# Editing a minibinder against a PilZ domain

The surface this binder covers belongs to a PilZ domain-containing protein from Gammaproteobacteria. It is built from strands and loops, and mixes hydrophobic side chains with polar and acidic ones.

Target sequence: MSQDKRKYVRTPFVCRIKIRHDSIGELLVKTRDISDGGVFVVLEPEQIPPVGTHVTGQVQGLMDDAPVLEMEVVRVEPSGVGLRFVQEV

Starting binder, 66 residues: QERDLVIPFRNARNKALGFIRAFIPVIRIRLRALRQGVPASDLKMDSKGGAVILRYPEEYEAIVRQ

The predicted pose of the binder on its target:
């Protein structure tokens, strides 16, 4: 079990991302890393929403046609938040 | 002169999920190429026509397609 356990591999990824949530508004911030399941976004302490908060995000500057991503706060750290990508059912 | 690595969105039902599944592999390839000394200005990304694209000069073909 533990020898075969796979974890999401975090890849360093520094890019501007536009994050939107009703209570915070719209923020243009930076990512730190990305994985198949989520992204970590750097936020100032006053910008950090609680775990469970739904946000949307759109990568900026890398490409013209990036889609809007729906995400949920699943982890809070002093420097930002871990967001998981929300899959539609 | 310029070459494209193209990963199309395979999941048409959920465009955002399809994008992520194409985007992550391209980011990983770009990061590996950067570590091997390819200048960042020579590794351009795009999202067009339902695909994620990495555009690079042909001289880096062997690095990009490891």
């Amino acid at each position: 079990m533990s020898q075969d356990k796979r974890k999401y591999v975090r890849t360093p990824f520094v890019c501007r991302i536009k994050i939107r949530h009703d209570s915070i508004g719209e923020l243009l911030v930076k990512t730190r890393d990305i994985s198949d399941g989520g992204v970590f976004v750097v936020l100032e302490p006053e910008q950090i929403p609680p775990v469970g908060t739904h946000v949307t995000g759109q990568v900026q500057g890398l490409m013209d046609d990036a889609p809007v991503l729906e995400m949920e706060v699943v982890r809070v750290e002093p420097s930002g938040v871990g967001l998981r990508f929300v899959q539609e059912v | 002169q310029e070459r494209d690595l193209v990963i199309p969105f395979r999941n048409a039902r959920n465009k955002a999920l399809g994008f992520i599944r194409a985007f992550i592999p391209v980011i990983r390839i770009r990061l590996r190429a950067l570590r091997q000394g390819v200048p960042a200005s020579d590794l351009k990304m795009d999202s067009k026509g339902g695909a994620v694209i990495l555009r690079y000069p042909e001289e880096y073909e062997a690095i990009v397609r490891q």

Every structure and verdict on binding here is a prediction from modeling, not a measurement.

The binder meets the target mainly through its first helix, while its second strand lies beside the target loop around M63. Each mutant is made from the best design so far, the template, and replaces it only by ranking better.

## F23→K/S47→D

Binder F23, in the helix, rests against target F13, I34, L62 and M63. Binder S47, in the strand, also touches M63. How would you describe the impact of F23→K/S47→D on binding?

Prediction: Strongly negative, most likely. The mutant cannot be placed reliably on the target. Charges probably pay dearly for shedding water beside these hydrophobic residues, though the blame cannot be divided between the edits.

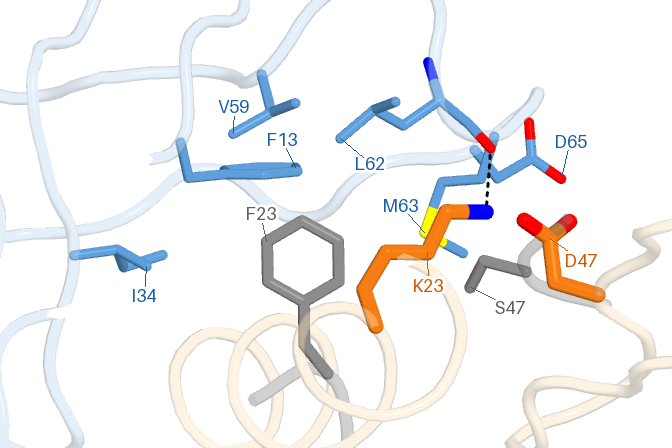
F23→K/S47→D, with old side chains gray, new ones orange, and target residues including F13, I34, L62 and M63 blue. Throughout, dashed lines are the polar contacts of just the one model drawn; the text follows the consensus of the predictions, so the two can differ.

## N14→I/L17→N

Binder N14, in a loop, grazes target Q87 and E88, and binder L17, in the helix, just reaches Q87. Does N14→I/L17→N strengthen or weaken the complex?

Prediction: It does neither. Binder I14 has no lasting contact, and N17 still brushes target Q87. Both positions seem too peripheral for these changes in polarity to matter.

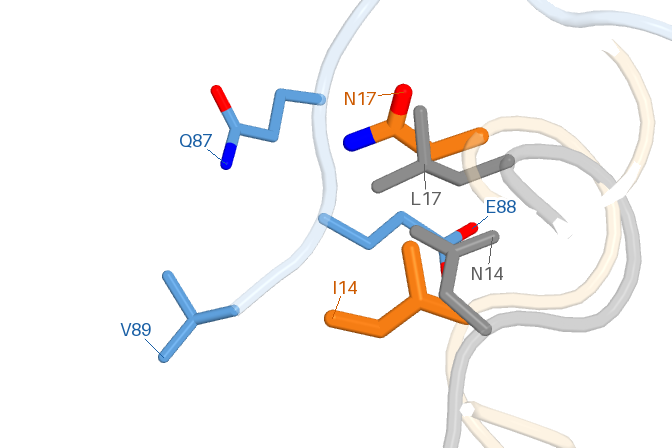
N14→I/L17→N beside target Q87, E88 and V89.

## F23→Y

Tyrosine adds a hydroxyl to the binder ring that sits among target F13, I34, L62 and M63. Is F23→Y a gain-of-affinity substitution?

Prediction: No, it reduces affinity. No dependable bound arrangement emerges. A buried hydroxyl needs room and a hydrogen-bond partner, and this hydrophobic patch may offer neither.

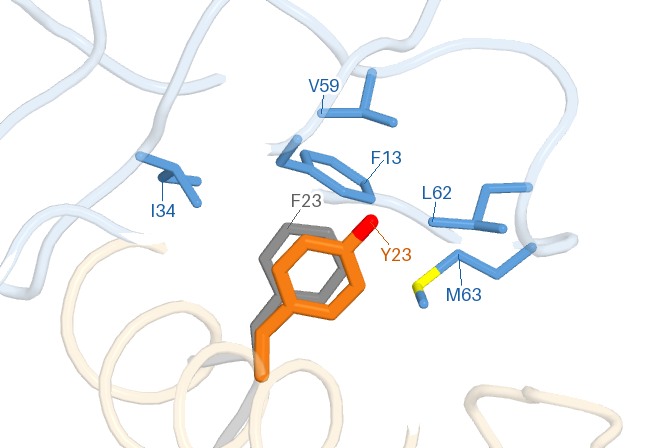
F23→Y among target F13, I34, V59, L62 and M63.

## D46→W

Binder D46, in the strand, holds its negative charge near that of target D64. What impact would you expect D46→W to have on binding?

Prediction: Negligible, most likely. The tryptophan lies against target D64. Since removing the charge and adding contact brings no gain, the repulsion may be mild, or the bulky ring may have costs of its own.

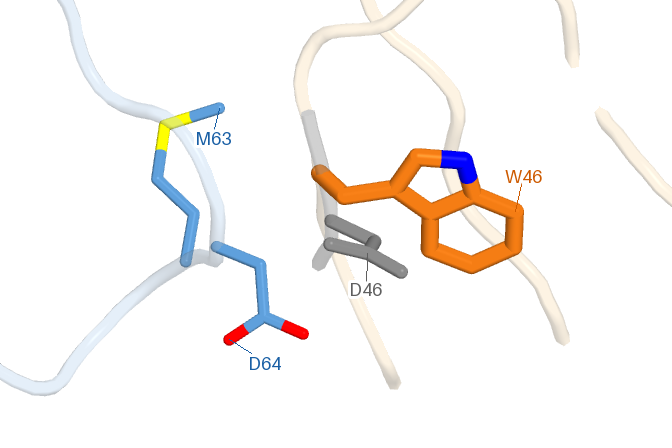
D46→W beside target M63 and D64.

## R28→M

Binder R28, in the helix, hydrogen-bonds to target T11. Does R28→M make the complex stronger or weaker?

Prediction: Neither. Methionine leans on target T11 instead. Packing may compensate for the lost bond, or the bond may be worth little in competition with water.

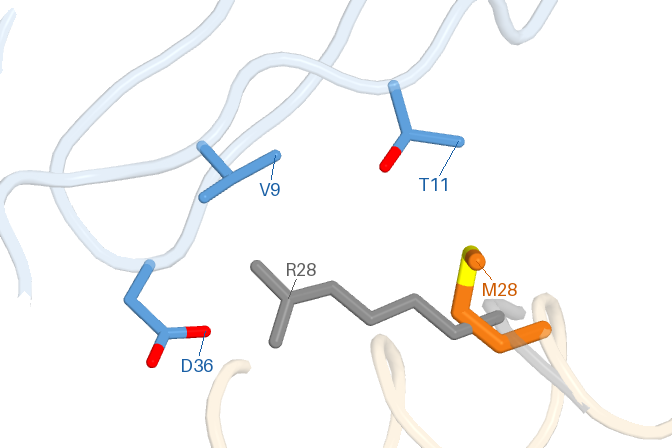
R28→M near target V9, T11 and D36.

## L17→Q/I24→E

Binder L17 skims target Q87, while binder I24, further along the helix, presses on target I34 and S35. Is L17→Q/I24→E a gain-of-affinity pair?

Prediction: No, affinity falls. Binder Q17 keeps its light contact, and F19 picks up target L69. Binder E24 leaves target I34 and lies against S35 and D36. Trading hydrophobic contact for an acid beside an acid is the likeliest cause, although that edit is not isolated.

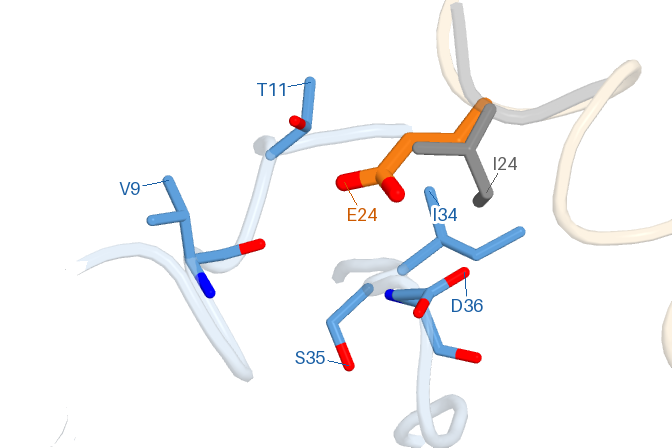
I24→E with target I34, S35 and D36.

## L17→R/I24→L

Again the edits fall on binder L17, near target Q87, and binder I24, on target I34 and S35. How would you describe the impact of L17→R/I24→L on binding?

Prediction: Negligible, most likely. Arginine only brushes target Q87, while leucine keeps target I34 and S35 and adds D36. Unlike glutamate, leucine preserves the hydrophobic contact, which may be what position 24 needs.

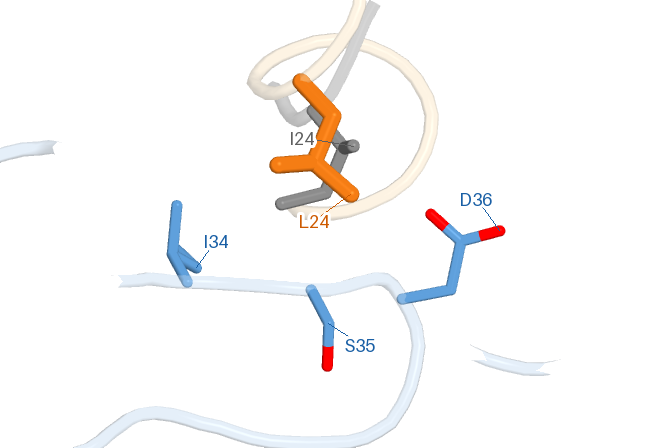
I24→L against target I34, S35 and D36.

## A16→V/I27→T

In the binder helix, A16 touches target L69 and I27 touches target F13. Does A16→V/I27→T strengthen or weaken the complex?

Prediction: It weakens it. Valine makes only glancing contact with target V68 and L69. Threonine still meets target F13, but offers the ring less hydrophobic surface. Both new residues also favor helices less than those they replace, so either edit could be responsible.

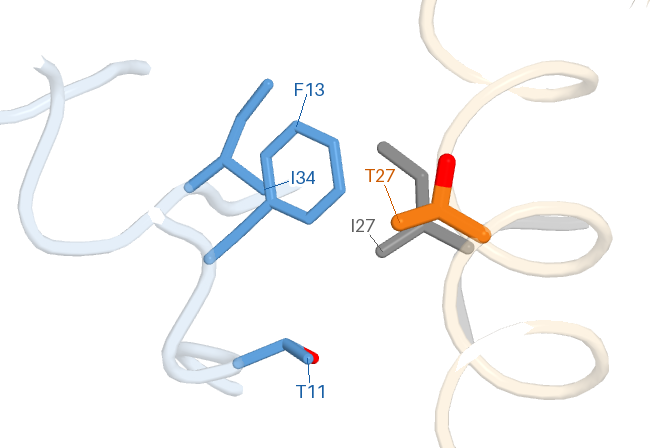
I27→T near target T11, F13 and I34.

## A16→L/M45→D

Binder A16 sits against target L69, and binder M45, in the strand, lightly touches target L62 and M63. Does A16→L/M45→D bring a gain in affinity?

Prediction: No, it reduces affinity. The binder's placement becomes uncertain, leaving no contacts to interpret. Leucine might crowd its site, or aspartate might suit its hydrophobic neighbors poorly; this pair cannot tell us which.

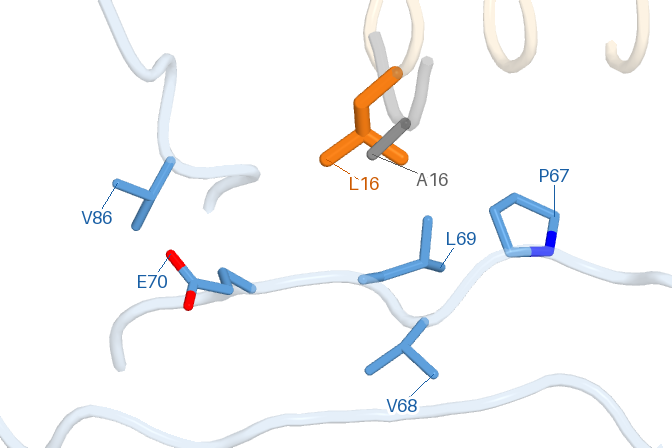
A16→L near target V68, L69, E70 and V86.

## I20→V

Binder I20, in the helix, lies against target L69 and F85. Valine is one carbon smaller. What is the impact of I20→V on binding?

Prediction: Negligible, most likely. Valine gives up target L69 but holds on to F85. A smaller hydrophobic group against that ring appears to suffice.

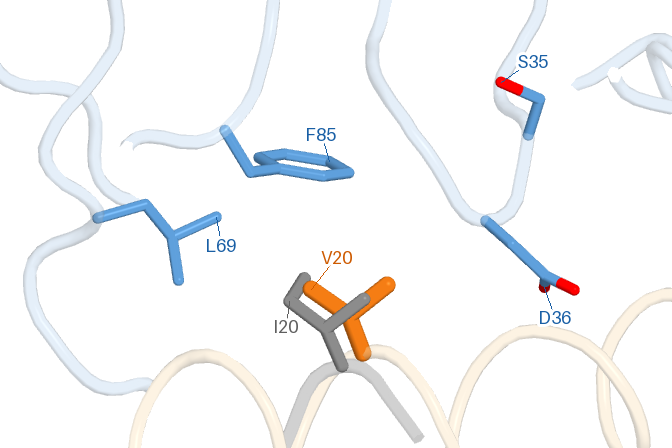
I20→V with target S35, D36, L69 and F85.

## I24→F/R28→S

Binder I24 contacts target I34 and S35, and binder R28, a helical turn away, bonds to target T11. Does I24→F/R28→S tighten or loosen the complex?

Prediction: It loosens it. The model settles on no trustworthy arrangement. Phenylalanine may be too bulky here, and serine may be too short to reach target T11 as arginine and methionine do. Their effects cannot be separated.

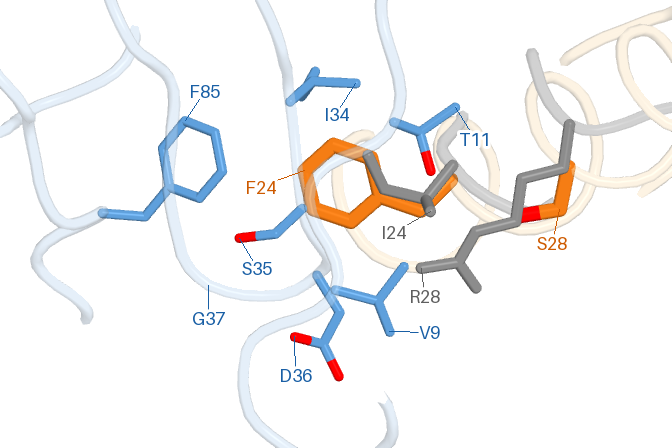
I24→F/R28→S near target T11, I34, S35 and D36.

## I20→V/R28→M

This mutant combines two edits tolerated singly, at binder I20, on target L69 and F85, and binder R28, bonded to target T11. Is I20→V/R28→M a gain-of-affinity combination?

Prediction: No, affinity is essentially unchanged. Valine meets target D36 and F85, and methionine meets T11. Binder F19 also gains target L69, and binder I24 gains target D36. The packing seems to shift without net benefit.

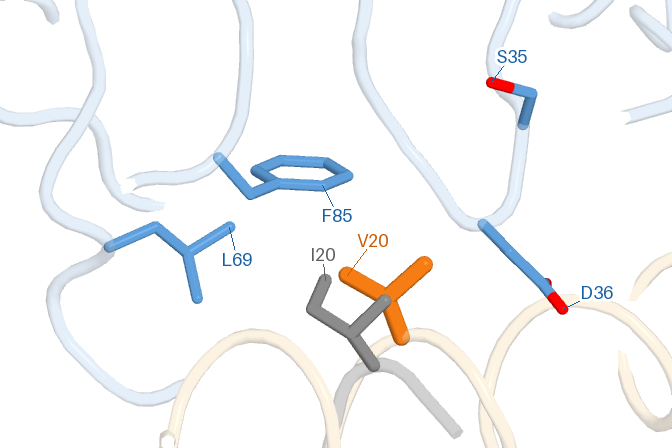
I20→V beside target D36, L69 and F85.

## M45→D

Now binder M45, which grazes target L62 and M63, changes alone. How would you describe the impact of M45→D on binding?

Prediction: Negative, most likely. There is no reliable placement on the target. A charge is probably unwelcome beside those hydrophobic residues, in a loop that also carries acidic D64 and D65. This edit could account for the loss with A16→L/M45→D, leaving the leucine's effect unknown.

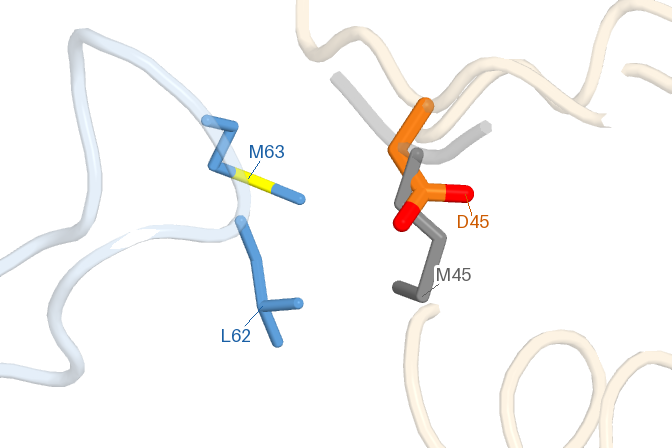
M45→D beside target L62 and M63.

## L31→Q

The template is still the starting design. Its L31, late in the helix, scarcely reaches target T11 and P12. Does L31→Q strengthen or weaken the complex?

Prediction: It strengthens it, and this mutant becomes the template. Glutamine hydrogen-bonds to the backbone of target P12, and binder I24 gains contact with target D36. The amide probably helps by satisfying a backbone carbonyl, which leucine's side chain cannot do.

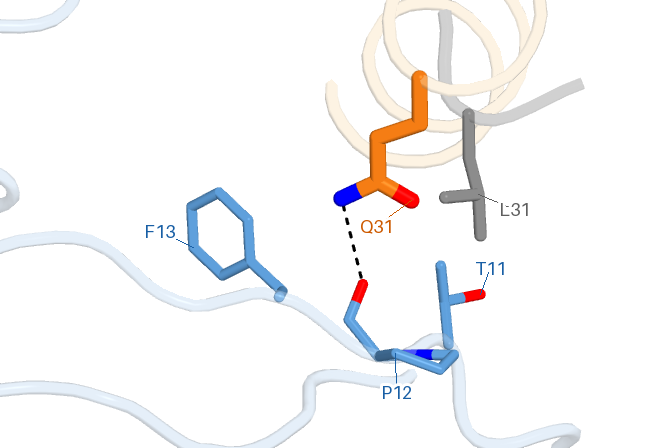
L31→Q with target T11, P12 and F13.

## I24→L/R35→E

In this template, I24 touches target I34, S35 and D36. Binder R35, also in the helix, has no consistent partner on the target. Is I24→L/R35→E a gain-of-affinity pair?

Prediction: No, it lowers affinity. Leucine keeps the same neighbors and glutamate stays out of contact, but other residues shift. Binder I27 gains target T11 and I34, while binder I20 loses target D36. Binder R28 trades its bond to target T11 for a salt bridge with D36, and binder Q31 loses its bond to target P12.

The lost hydrogen bonds may explain the decline. The earlier tolerance of I24→L casts suspicion on the charge reversal, but that was with another template and another partner edit.

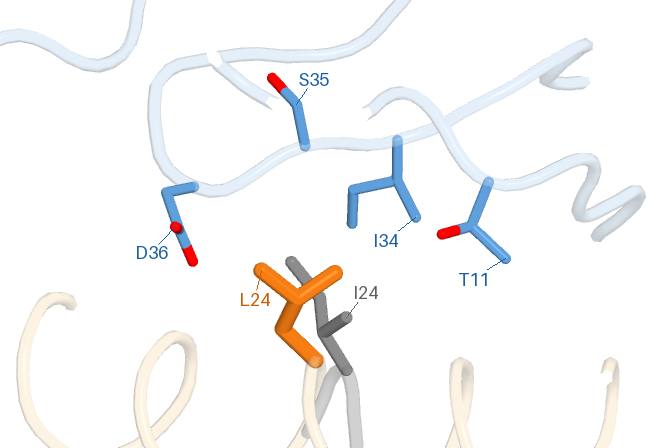
I24→L near target T11, I34, S35 and D36.

## D46→S/S47→V

In the template's strand, D46 brushes target M63 and D64, and S47 rests on target M63. What impact does D46→S/S47→V have on binding?

Prediction: Positive, most likely, and both edits join the template. Serine remains in light contact, while valine packs against target M63 and D65. Binder N14 takes over from L17 against target Q87, and binder I20 loses target L69.

Valine suits strands and adds hydrophobic surface, and serine removes a negative charge near an acidic loop. Either or both could supply the gain.

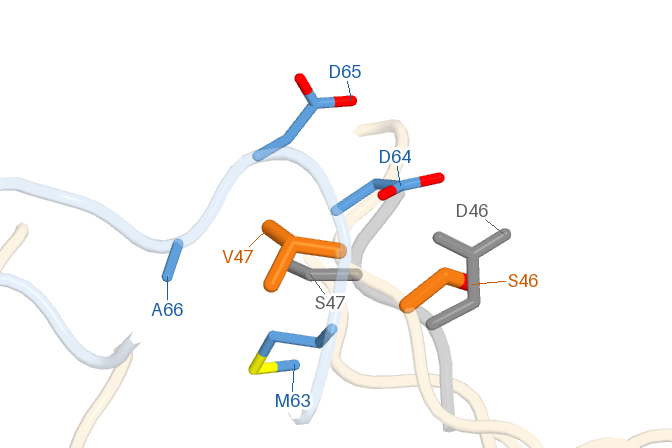
D46→S/S47→V along target M63, D64, D65 and A66.

## Q31→A

Binder Q31 hydrogen-bonds to the backbone of target P12. Does Q31→A make the complex stronger or weaker?

Prediction: Much weaker, so glutamine stays. Alanine makes no sustained contact with the target, which supports a role for the hydrogen bond. The drop is larger than the earlier gain over leucine, so side-chain reach may count too, although the templates differ.

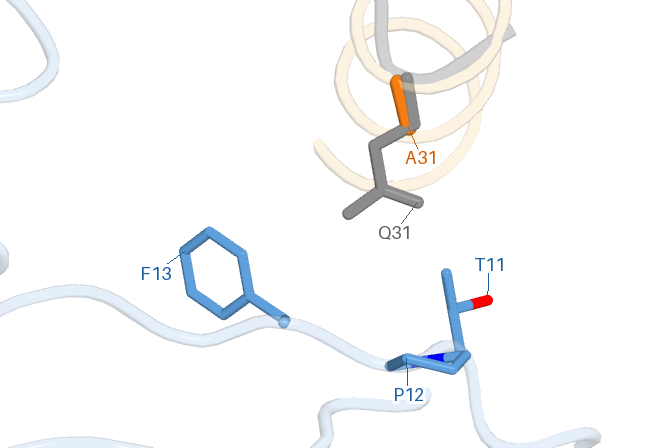
Q31→A beside target T11, P12 and F13.

## I20→T

Binder I20 now contacts target D36 and F85. Is I20→T a gain-of-affinity substitution?

Prediction: No, it reduces affinity sharply. Threonine still touches target F85, and binder R28 even gains a bond to the backbone of target V9 and a salt bridge with D36. Valine, nearly the same shape, is tolerated in the starting design, so the likely problem is burying threonine's hydroxyl.

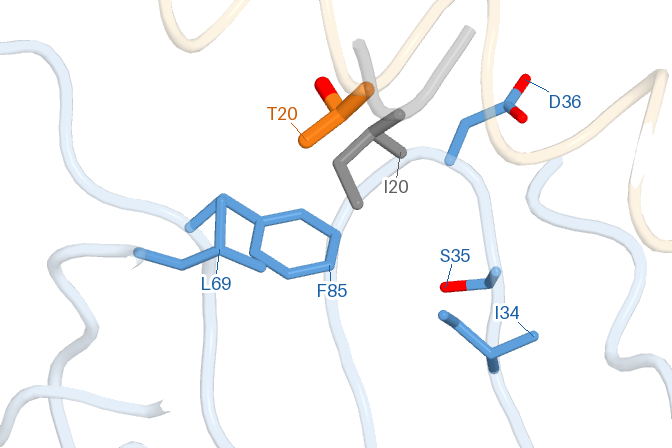
I20→T among target I34, D36, L69 and F85.

## A16→Q

Binder A16, early in the helix, now makes only faint contact with target L69. How would you describe the impact of A16→Q on binding?

Prediction: Positive, most likely, and the edit joins the template. Glutamine lies along target L69 and E70 and hydrogen-bonds to the backbones of E70 and V86. Binder I20 also regains target L69. The benefit plausibly comes from a flexible side chain delivering an amide to the backbone, something alanine, valine and leucine cannot offer.

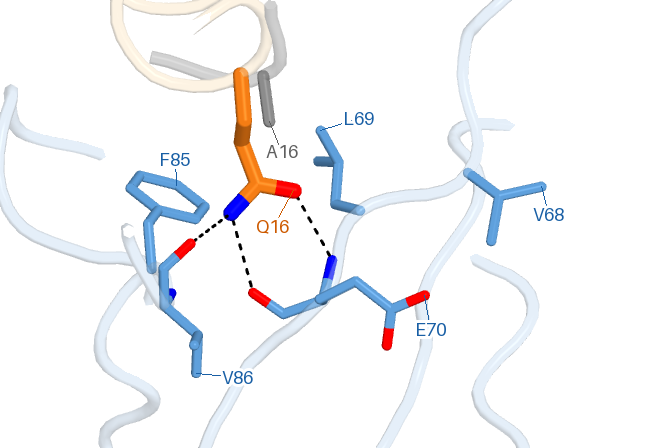
A16→Q with target L69, E70, F85 and V86.

## A16→Q/L31→Q/D46→S/S47→V

The best design overall carries these four edits and is predicted to bind far better than the start, with a confidently modeled interface.

Final sequence: QERDLVIPFRNARNKQLGFIRAFIPVIRIRQRALRQGVPASDLKMSVKGGAVILRYPEEYEAIVRQ

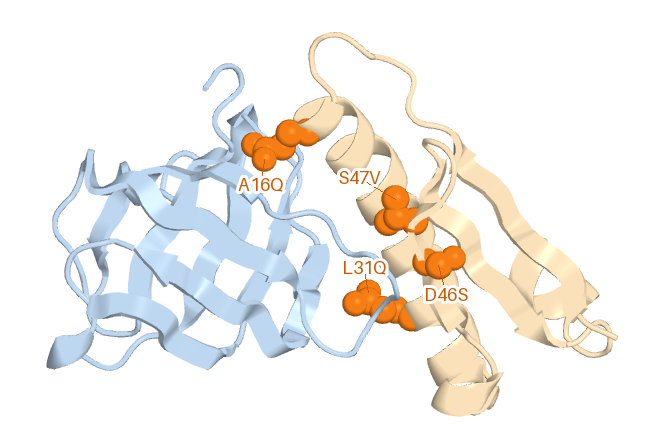
The final complex, with the target pale blue, the binder pale orange, and side chains that differ from the start as orange spheres.

## What does this target want from a binder?

The predictions favor a hydrophobic helix face. Binder F23 sits among target F13, I34, L62 and M63, flanked by binder I27 on target F13 and binder F19 on target M63, P67 and L69. Position 20 suits isoleucine or valine against target F85. Position 24 suits isoleucine, and in some settings leucine, against target I34.

At either end of that face, they favor glutamines that reach target backbone: binder Q16 to target E70 and V86, and binder Q31 to target P12. Position 28 accepts arginine or methionine. In the binder strand, they favor uncharged M45, S46 and V47. In the final model, M45 and V47 both press on target M63 and form backbone-to-backbone hydrogen bonds with target D64.

The predictions disfavor hydroxyl-bearing replacements at binder positions 20 and 23, aspartate at 45, and truncation at 31. Paired edits suggest, less firmly, avoiding charge at 23, 24 and 47, and a bulky ring at 24.